Side-chain swaps in a minibinder against a Streptomyces DUF11 protein

The starting design was a minibinder of 66 residues in three helices, and it had no reliable placement on its target, a DUF11 domain-containing protein from Streptomyces. Every structure and binding outcome described here was computed rather than measured.

Target sequence: MMTMRRAAVAVSVAVATVVGTGGGAGAVAPEADVAHHGYATLSGDRLDVLVLTHNHGPSALEDVTLRVEVSVPLVSAGRRLPAGCVWGGERTVLCSTGALPADGERRETLLDLRTAGTTHEVTVHVTTAWNGGATDRSPENDDHRVLVPATGDPYVF

Starting binder sequence: QLTDEMMRILVVFIETNPKERPELREEAKKKVKKYYGVSDEEFDKKYEEKKEKYKDYIEKELKKLQ

Predicted starting complex, target first:
Amino acid sequence: MMTMRRAAVAVSVAVATVVGTGGGAGAVAPEADVAHHGYATLSGDRLDVLVLTHNHGPSALEDVTLRVEVSVPLVSAGRRLPAGCVWGGERTVLCSTGALPADGERRETLLDLRTAGTTHEVTVHVTTAWNGGATDRSPENDDHRVLVPATGDPYVF
Amino acid sequence: QLTDEMMRILVVFIETNPKERPELREEAKKKVKKYYGVSDEEFDKKYEEKKEKYKDYIEKELKKLQ
């Protein structure tokens, strides 16, 4: 009796493994749909960026790395980045969003940046640098370029 | 307070940008040293540890660029 139950379980596992080993195609990578939205404002050398990040799923993500790149160099001296953020270069800030459950709450990233000198406008490029290896179903929602004139007004992406 | 998460973020970003990798690494090292007070040696040690830990992921991503 118990031998038959264990054999039946082993057969079920073997059948699932055989289907799964068909190139691992059915479960090669989890699927997710990460979206970034928000706005940026530029006034003098002050560049404020708000990013709201959401995961439409179907898989939850343990963490996502947000990349914010600006068309001009940024000042780091005497300034602090938010917790979970790090400088990726002269023009780049990288931030962890933390966990993104499927259709969960949006995660807010708020950057108070300073450009090197003043400029009439910048381009802000917001992308996903890393999502833990998931396949993004709708990549257009996590790659934005926004032109931000030095008006102090918000420019939405 | 440079965390493992921050080093993962930096290493994965830099290593998946092969054309600019040397410049990006040097600029990141300068900024991290200035901001967190980490020595060159400690940065390089942490960098290589994370590069090895995420080697398979980095290789997979680099193949997508080909």

Each variant was made from the running best, initially the starting design, and compared with it. All swaps were in the binder.

The first variant, R8I in helix 1, was predicted to bind more weakly. It exchanged a long, positively charged side chain for a branched hydrocarbon. Neither design could be placed reliably, so no contact explained the difference, and Arg8 stayed.

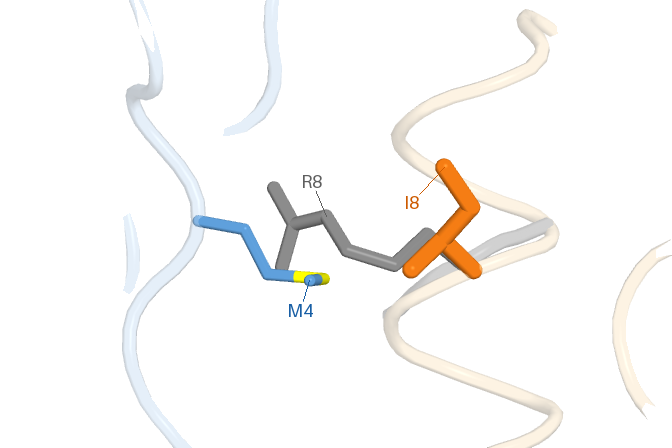
R8I near target Met4, with the old binder laid onto the new pose, the old side chain in gray, the new one in orange and the target in blue. Dashes in these pictures mark polar contacts in a single prediction; the text follows the consensus of the predictions, so the two can differ.

Making K34F and Y36F together in helix 2 was predicted to be harmless but of no benefit. With both phenylalanines present, the binder's position was still uncertain, and the starting design remained the running best.

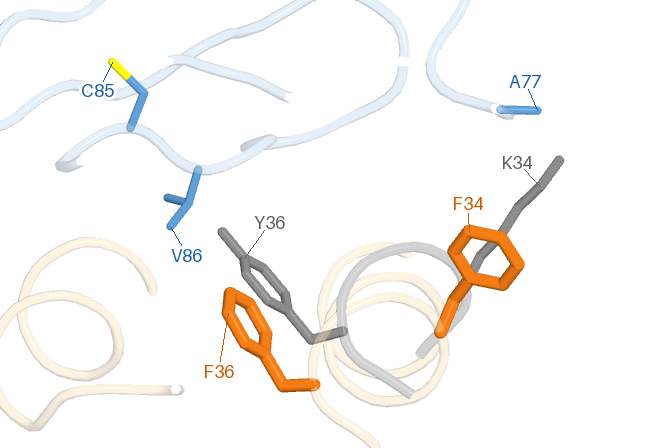
K34F and Y36F with target Ala77, Cys85 and Val86.

With V12I in helix 1 and E27Y in helix 2, the modelled interface improved greatly. The binder now took a definite position against the target's strands and neighboring loops. Its Ile12 rested on target Trp130, while its Tyr27 lay along the target stretch from Trp87 to Glu90 and hydrogen-bonded to the backbone of Gly89.

Glycines leave the backbone exposed, so target Gly88 and Gly89 plausibly offered a good seat for a flat ring. The old glutamate might also have been repelled by target Glu90, and isoleucine gave the tryptophan more nonpolar surface than valine could. The gain could not be divided between the swaps, and both were carried forward.

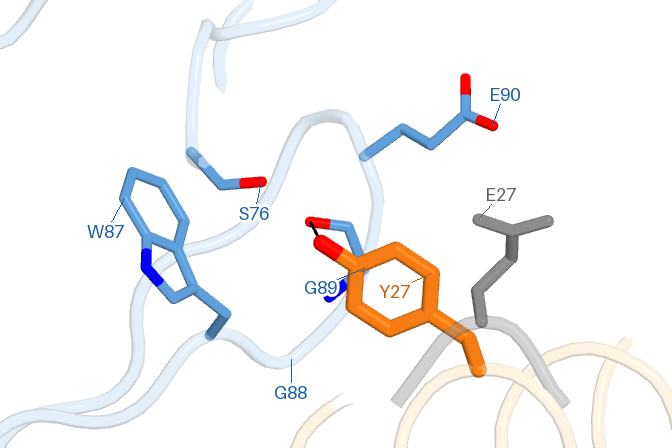
E27Y with target Ser76 and the stretch from Trp87 to Glu90.

The variant combining I9Y and Y35L was predicted to bind far more weakly. Binder Ile9 had nestled among Thr65, Leu94 and Ser96 on the target's strands, and Tyr35 in helix 2 had hydrogen-bonded to the backbone of target Ser76. Afterward, the binder had no dependable position. Tyrosine may have been too bulky for the site of Ile9, although either swap could have contributed. Neither was kept.

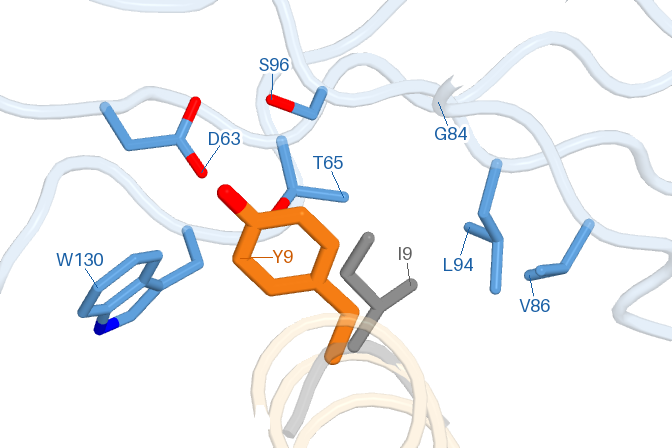
I9Y, with the variant laid onto the earlier pose, near target Thr65, Leu94 and Ser96.

F13Y, in helix 1, was expected to help. Both the old ring and the new one lay against target Arg67, Gly88, Thr92 and Leu94, so the contacts did not reveal why. A hydroxyl may suit this partly polar patch, with its arginine and threonine, though no new hydrogen bond appeared. This variant became the running best.

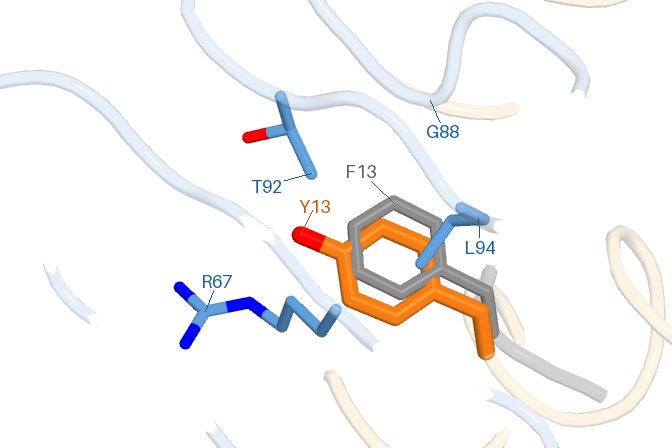
F13Y with target Arg67, Gly88, Thr92 and Leu94.

When I12N and Y35Q were combined, the modelled interface deteriorated. Binder Asn12 only grazed target Trp130, on which isoleucine had rested. Gln35 lacked the tyrosine's hydrogen bond to target Ser76 and scarcely reached target Trp87, while Tyr57 in helix 3 lost its contact with target Gly133. A polar amide is probably a poorer cover for tryptophan than a hydrocarbon is, but that effect was not isolated. Both swaps were dropped.

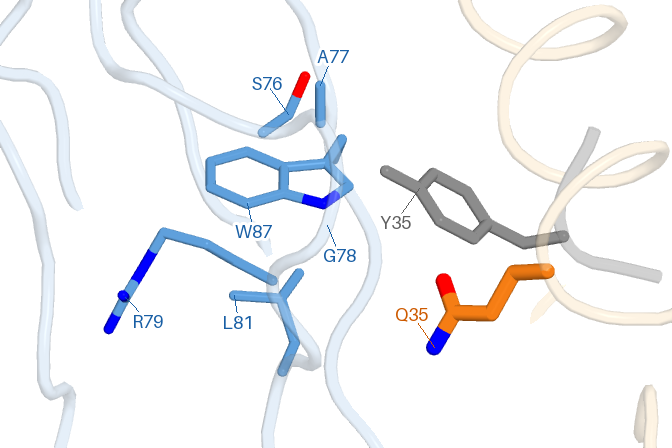
Y35Q with target Ser76, Gly78, Arg79 and Trp87.

Y27F was predicted to be harmful. The phenylalanine still lay along target Trp87 to Glu90, but it could not hydrogen-bond to the backbone of Gly89. A new bond from binder Tyr35 to the backbone of target Gly78 apparently did not compensate. Because the swap removed only a hydroxyl, it suggested that this group added something beyond the ring's packing. Tyr27 was retained.

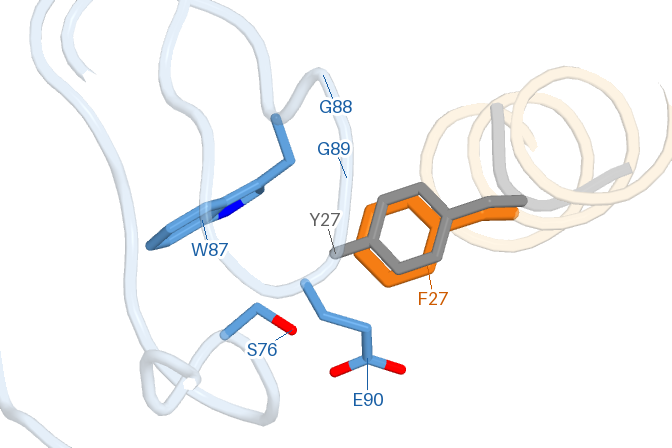
Y27F with target Trp87, Gly88, Gly89 and Glu90.

The same chemical change in helix 3, Y54F, was expected to hurt. Either ring made only glancing contact with target Trp130, which left the result unexplained. The running best kept Tyr54.

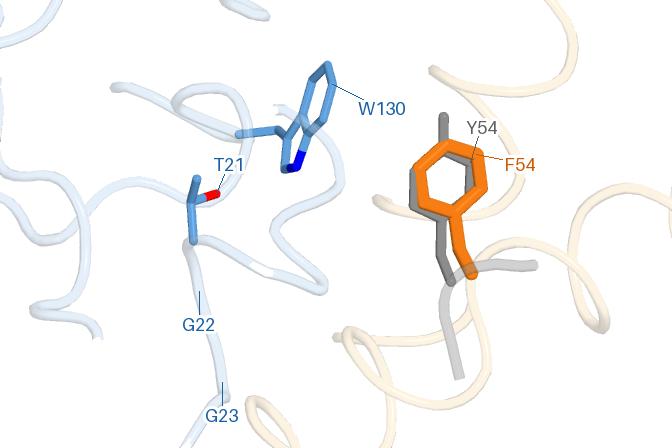
Y54F with target Thr21, Gly22, Gly23 and Trp130.

Together, R8P and Y27N were predicted to be very harmful. Binder Arg8 had formed a salt bridge with target Asp63 and leaned on target Trp130, while binder Tyr27 had covered the target's pair of glycines. The variant could not be placed reliably and was set aside. Proline has no charge and tends to disrupt a helix, and asparagine lacks a ring, so either swap was a plausible cause.

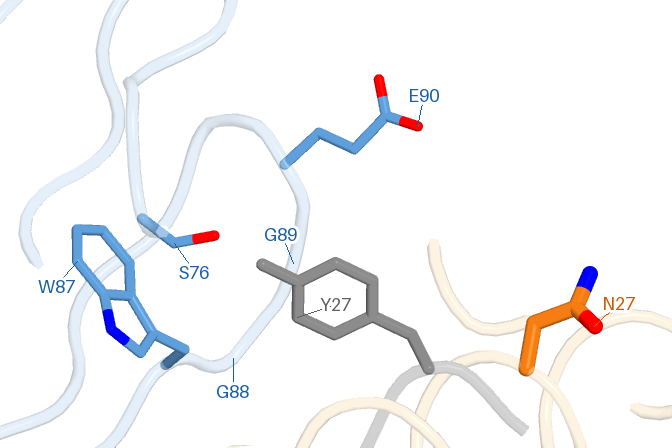
Y27N, with the variant laid onto the earlier pose, beside target Trp87 to Glu90.

With I9L and Y54A, the modelled interface deteriorated sharply. The binder lost its defined position, in which Ile9 had fitted against target Thr65, Leu94 and Ser96. Leucine matches isoleucine in size but branches differently and may have fitted less well. Alternatively, removing the ring at position 54 may have unsettled the binder itself, although that ring hardly met the target. Neither swap was carried forward.

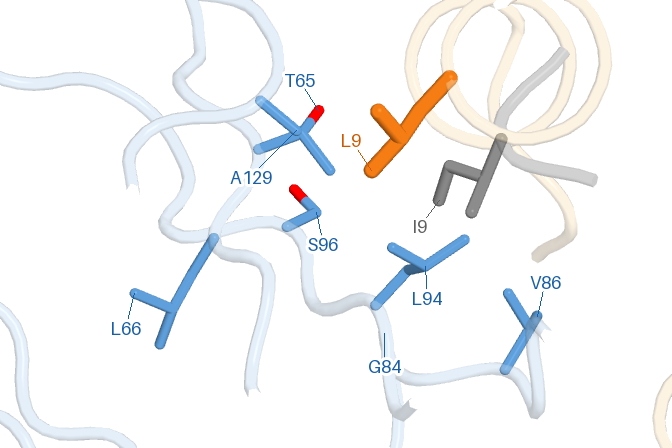
I9L with target Thr65, Val86, Leu94 and Ser96.

The M6F variant, altered in helix 1, was predicted to bind much more weakly. Binder Met6 had rested on target Val86. Phenylalanine kept that contact and also reached target Gly84, but binder Tyr27 came away from target Trp87. A rigid ring replacing a flexible chain may have shifted the way both helices sat, so that an extra local contact came at a cost elsewhere. Met6 stayed.

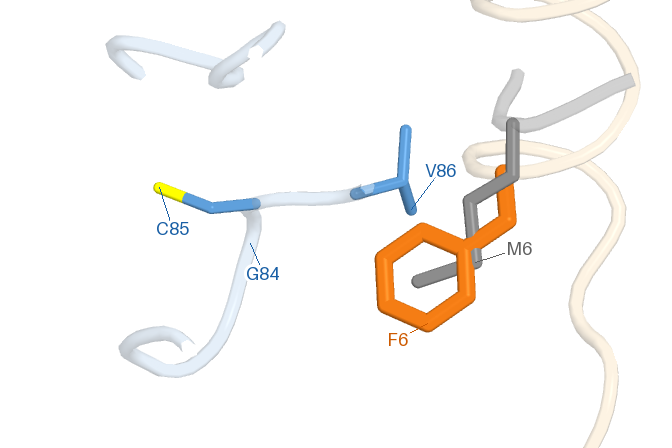
M6F with target Gly84, Cys85 and Val86.

Pairing Y13F with Y54N was expected to hurt badly. Binder Tyr13 had sat on the patch around target Leu94 and binder Tyr54 had brushed target Trp130, but the variant had no settled position. An earlier running best had held its place with Phe13, which pointed to Y54N as the source of the additional damage. Tyr54 may support the binder's own fold, although its target contacts could not establish this. The pair was discarded.

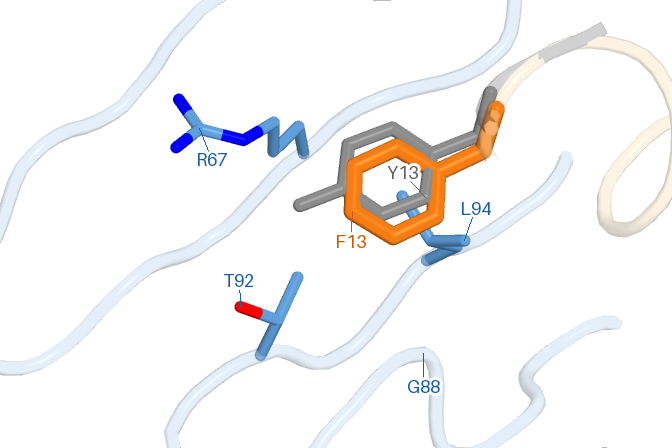
Y13F with target Arg67, Gly88, Thr92 and Leu94.

On its own, R8A was predicted to be highly harmful. Alanine could supply neither the salt bridge to target Asp63 nor the long side chain that had lain against target Trp130, and the binder's placement became uncertain. Since alanine suits helices well, the loss probably reflected those missing interactions more than a damaged helix. Arg8 was kept.

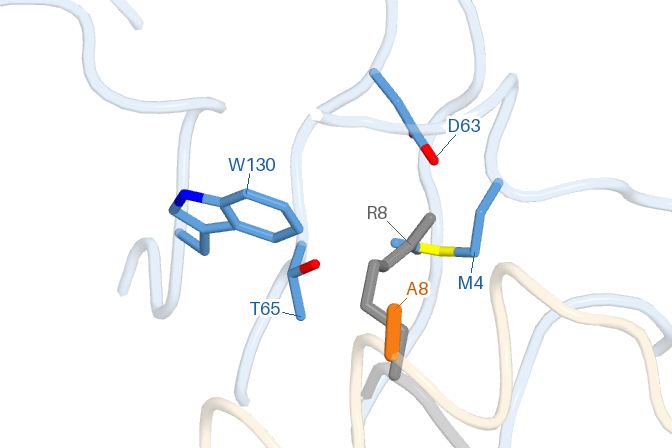
R8A with target Asp63, Thr65 and Trp130.

Y13S gave a variant predicted to bind far more weakly. Serine retained a hydroxyl but lacked the ring that had spanned target Arg67, Gly88, Thr92 and Leu94, and no reliable arrangement of the complex remained. A hydroxyl on a short side chain seemed no substitute for that broad surface, and the running best was unchanged.

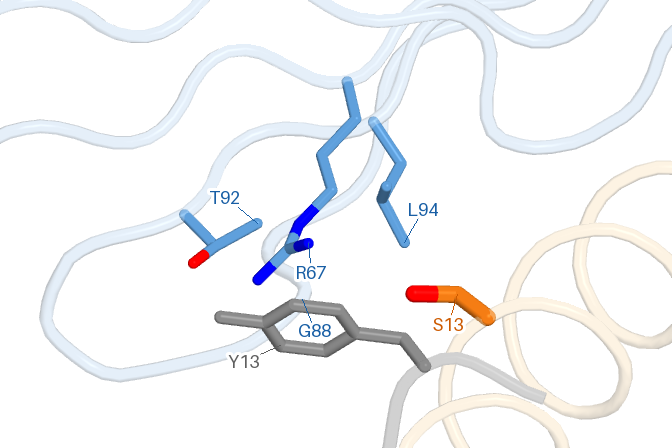
Y13S with target Arg67, Gly88, Thr92 and Leu94.

The single swap Y35I was predicted to be helpful. It gave up the tyrosine's hydrogen bond to the backbone of target Ser76, and the isoleucine only skimmed target Trp87. These contacts did not account for the gain, but they suggested that the bond was dispensable. Ile35 entered the running best.

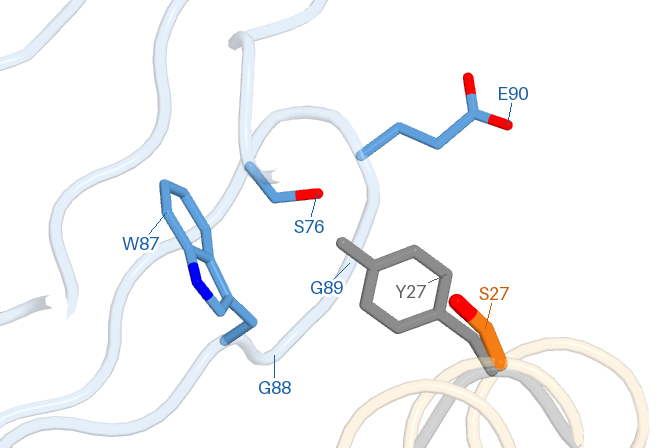
Y35I with target Ser76, Gly78, Arg79 and Trp87.

A variant with K34E and I35F was predicted to bind more tightly. Binder Lys34 had made no lasting contact with the target, whereas Glu34 hydrogen-bonded to the backbone of target Gly78. In place of the isoleucine's light touch, Phe35 settled against target Gly78, Arg79, Arg80 and Trp87, and its backbone hydrogen-bonded to Arg80. Target Ser76 gained a hydrogen bond from binder Tyr27 and a contact with binder Lys31, while binder Tyr13 lost touch with target Gly88.

An aromatic ring can lie against both arginine and tryptophan side chains, and an acidic residue may suit an arginine-bearing loop better than lysine does. Either could have helped helix 2 engage this loop, and the two swaps were carried forward together.

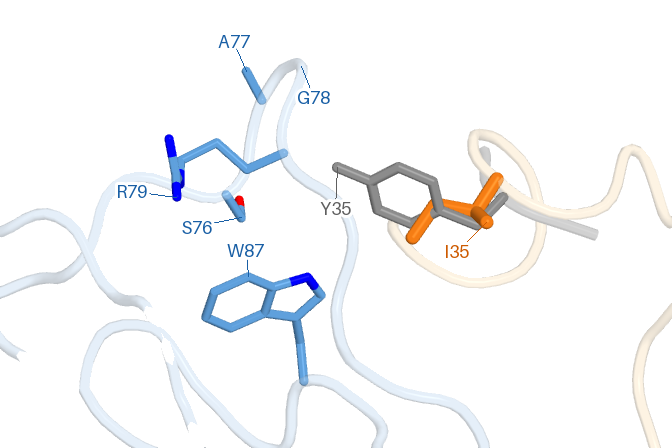
K34E and I35F with target Ser76, Gly78, Arg79, Arg80 and Trp87.

After Y13I, the modelled interface deteriorated severely. Isoleucine kept the contact with target Leu94 and reached target Ala129, but it no longer met Arg67 or Thr92. Binder Met6 picked up target Gly84, and binder Lys31 ceased to rest on target Ser76. Nonpolar character alone therefore seemed insufficient at position 13, where a ring's reach and flat shape probably mattered. Tyr13 was retained.

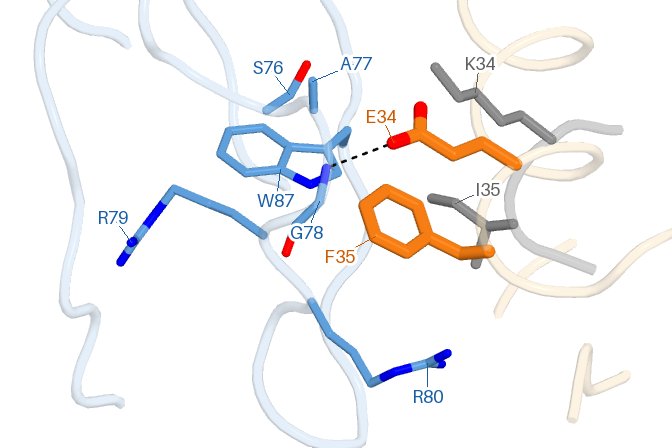
Y13I with target Arg67, Thr92, Leu94 and Ala129.

The best design overall was the variant that introduced Glu34 and Phe35. It differed from the start by V12I, F13Y, E27Y, K34E and Y35F, had a confidently modelled interface and was predicted to bind far more tightly.

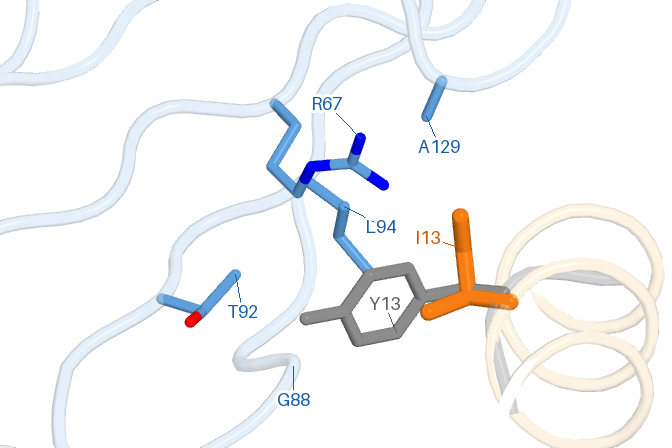
Y13I with target Arg67, Gly88, Thr92, Leu94 and Ala129.

Final binder sequence: QLTDEMMRILVIYIETNPKERPELREYAKKKVKEFYGVSDEEFDKKYEEKKEKYKDYIEKELKKLQ

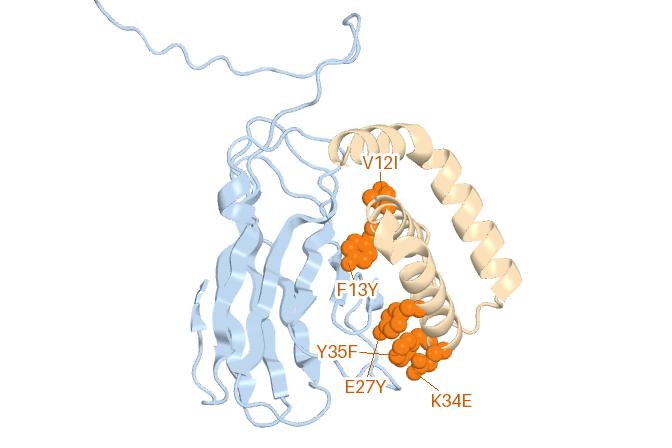
The whole final complex, with the target in pale blue, the binder in pale orange and side chains that differ from the start as orange spheres.

The predictions favored a binder that met this target mainly through two helices. On helix 1, they favored arginine at position 8 to pair with target Asp63, isoleucine at 12 to join it on target Trp130, and an aromatic ring at 13, preferably tyrosine, across target Arg67, Thr92 and Leu94. Flexible Met6 and branched Ile9 completed that face. On helix 2, they favored tyrosine at 27, with its ring on the target's exposed glycines and its hydroxyl available for hydrogen bonding, and Glu34 with Phe35 at the target loop from Gly78 to Arg80. Binder Lys31 and Tyr57 added contacts but were never varied, and the preferences for Ile9, Ile12, Glu34 and Phe35 rested on paired swaps.

The predictions argued against replacing Arg8, putting phenylalanine at position 6, removing the ring at 13 or removing the hydroxyl at 27. They also favored leaving Tyr54 in place, however little of the target it touched.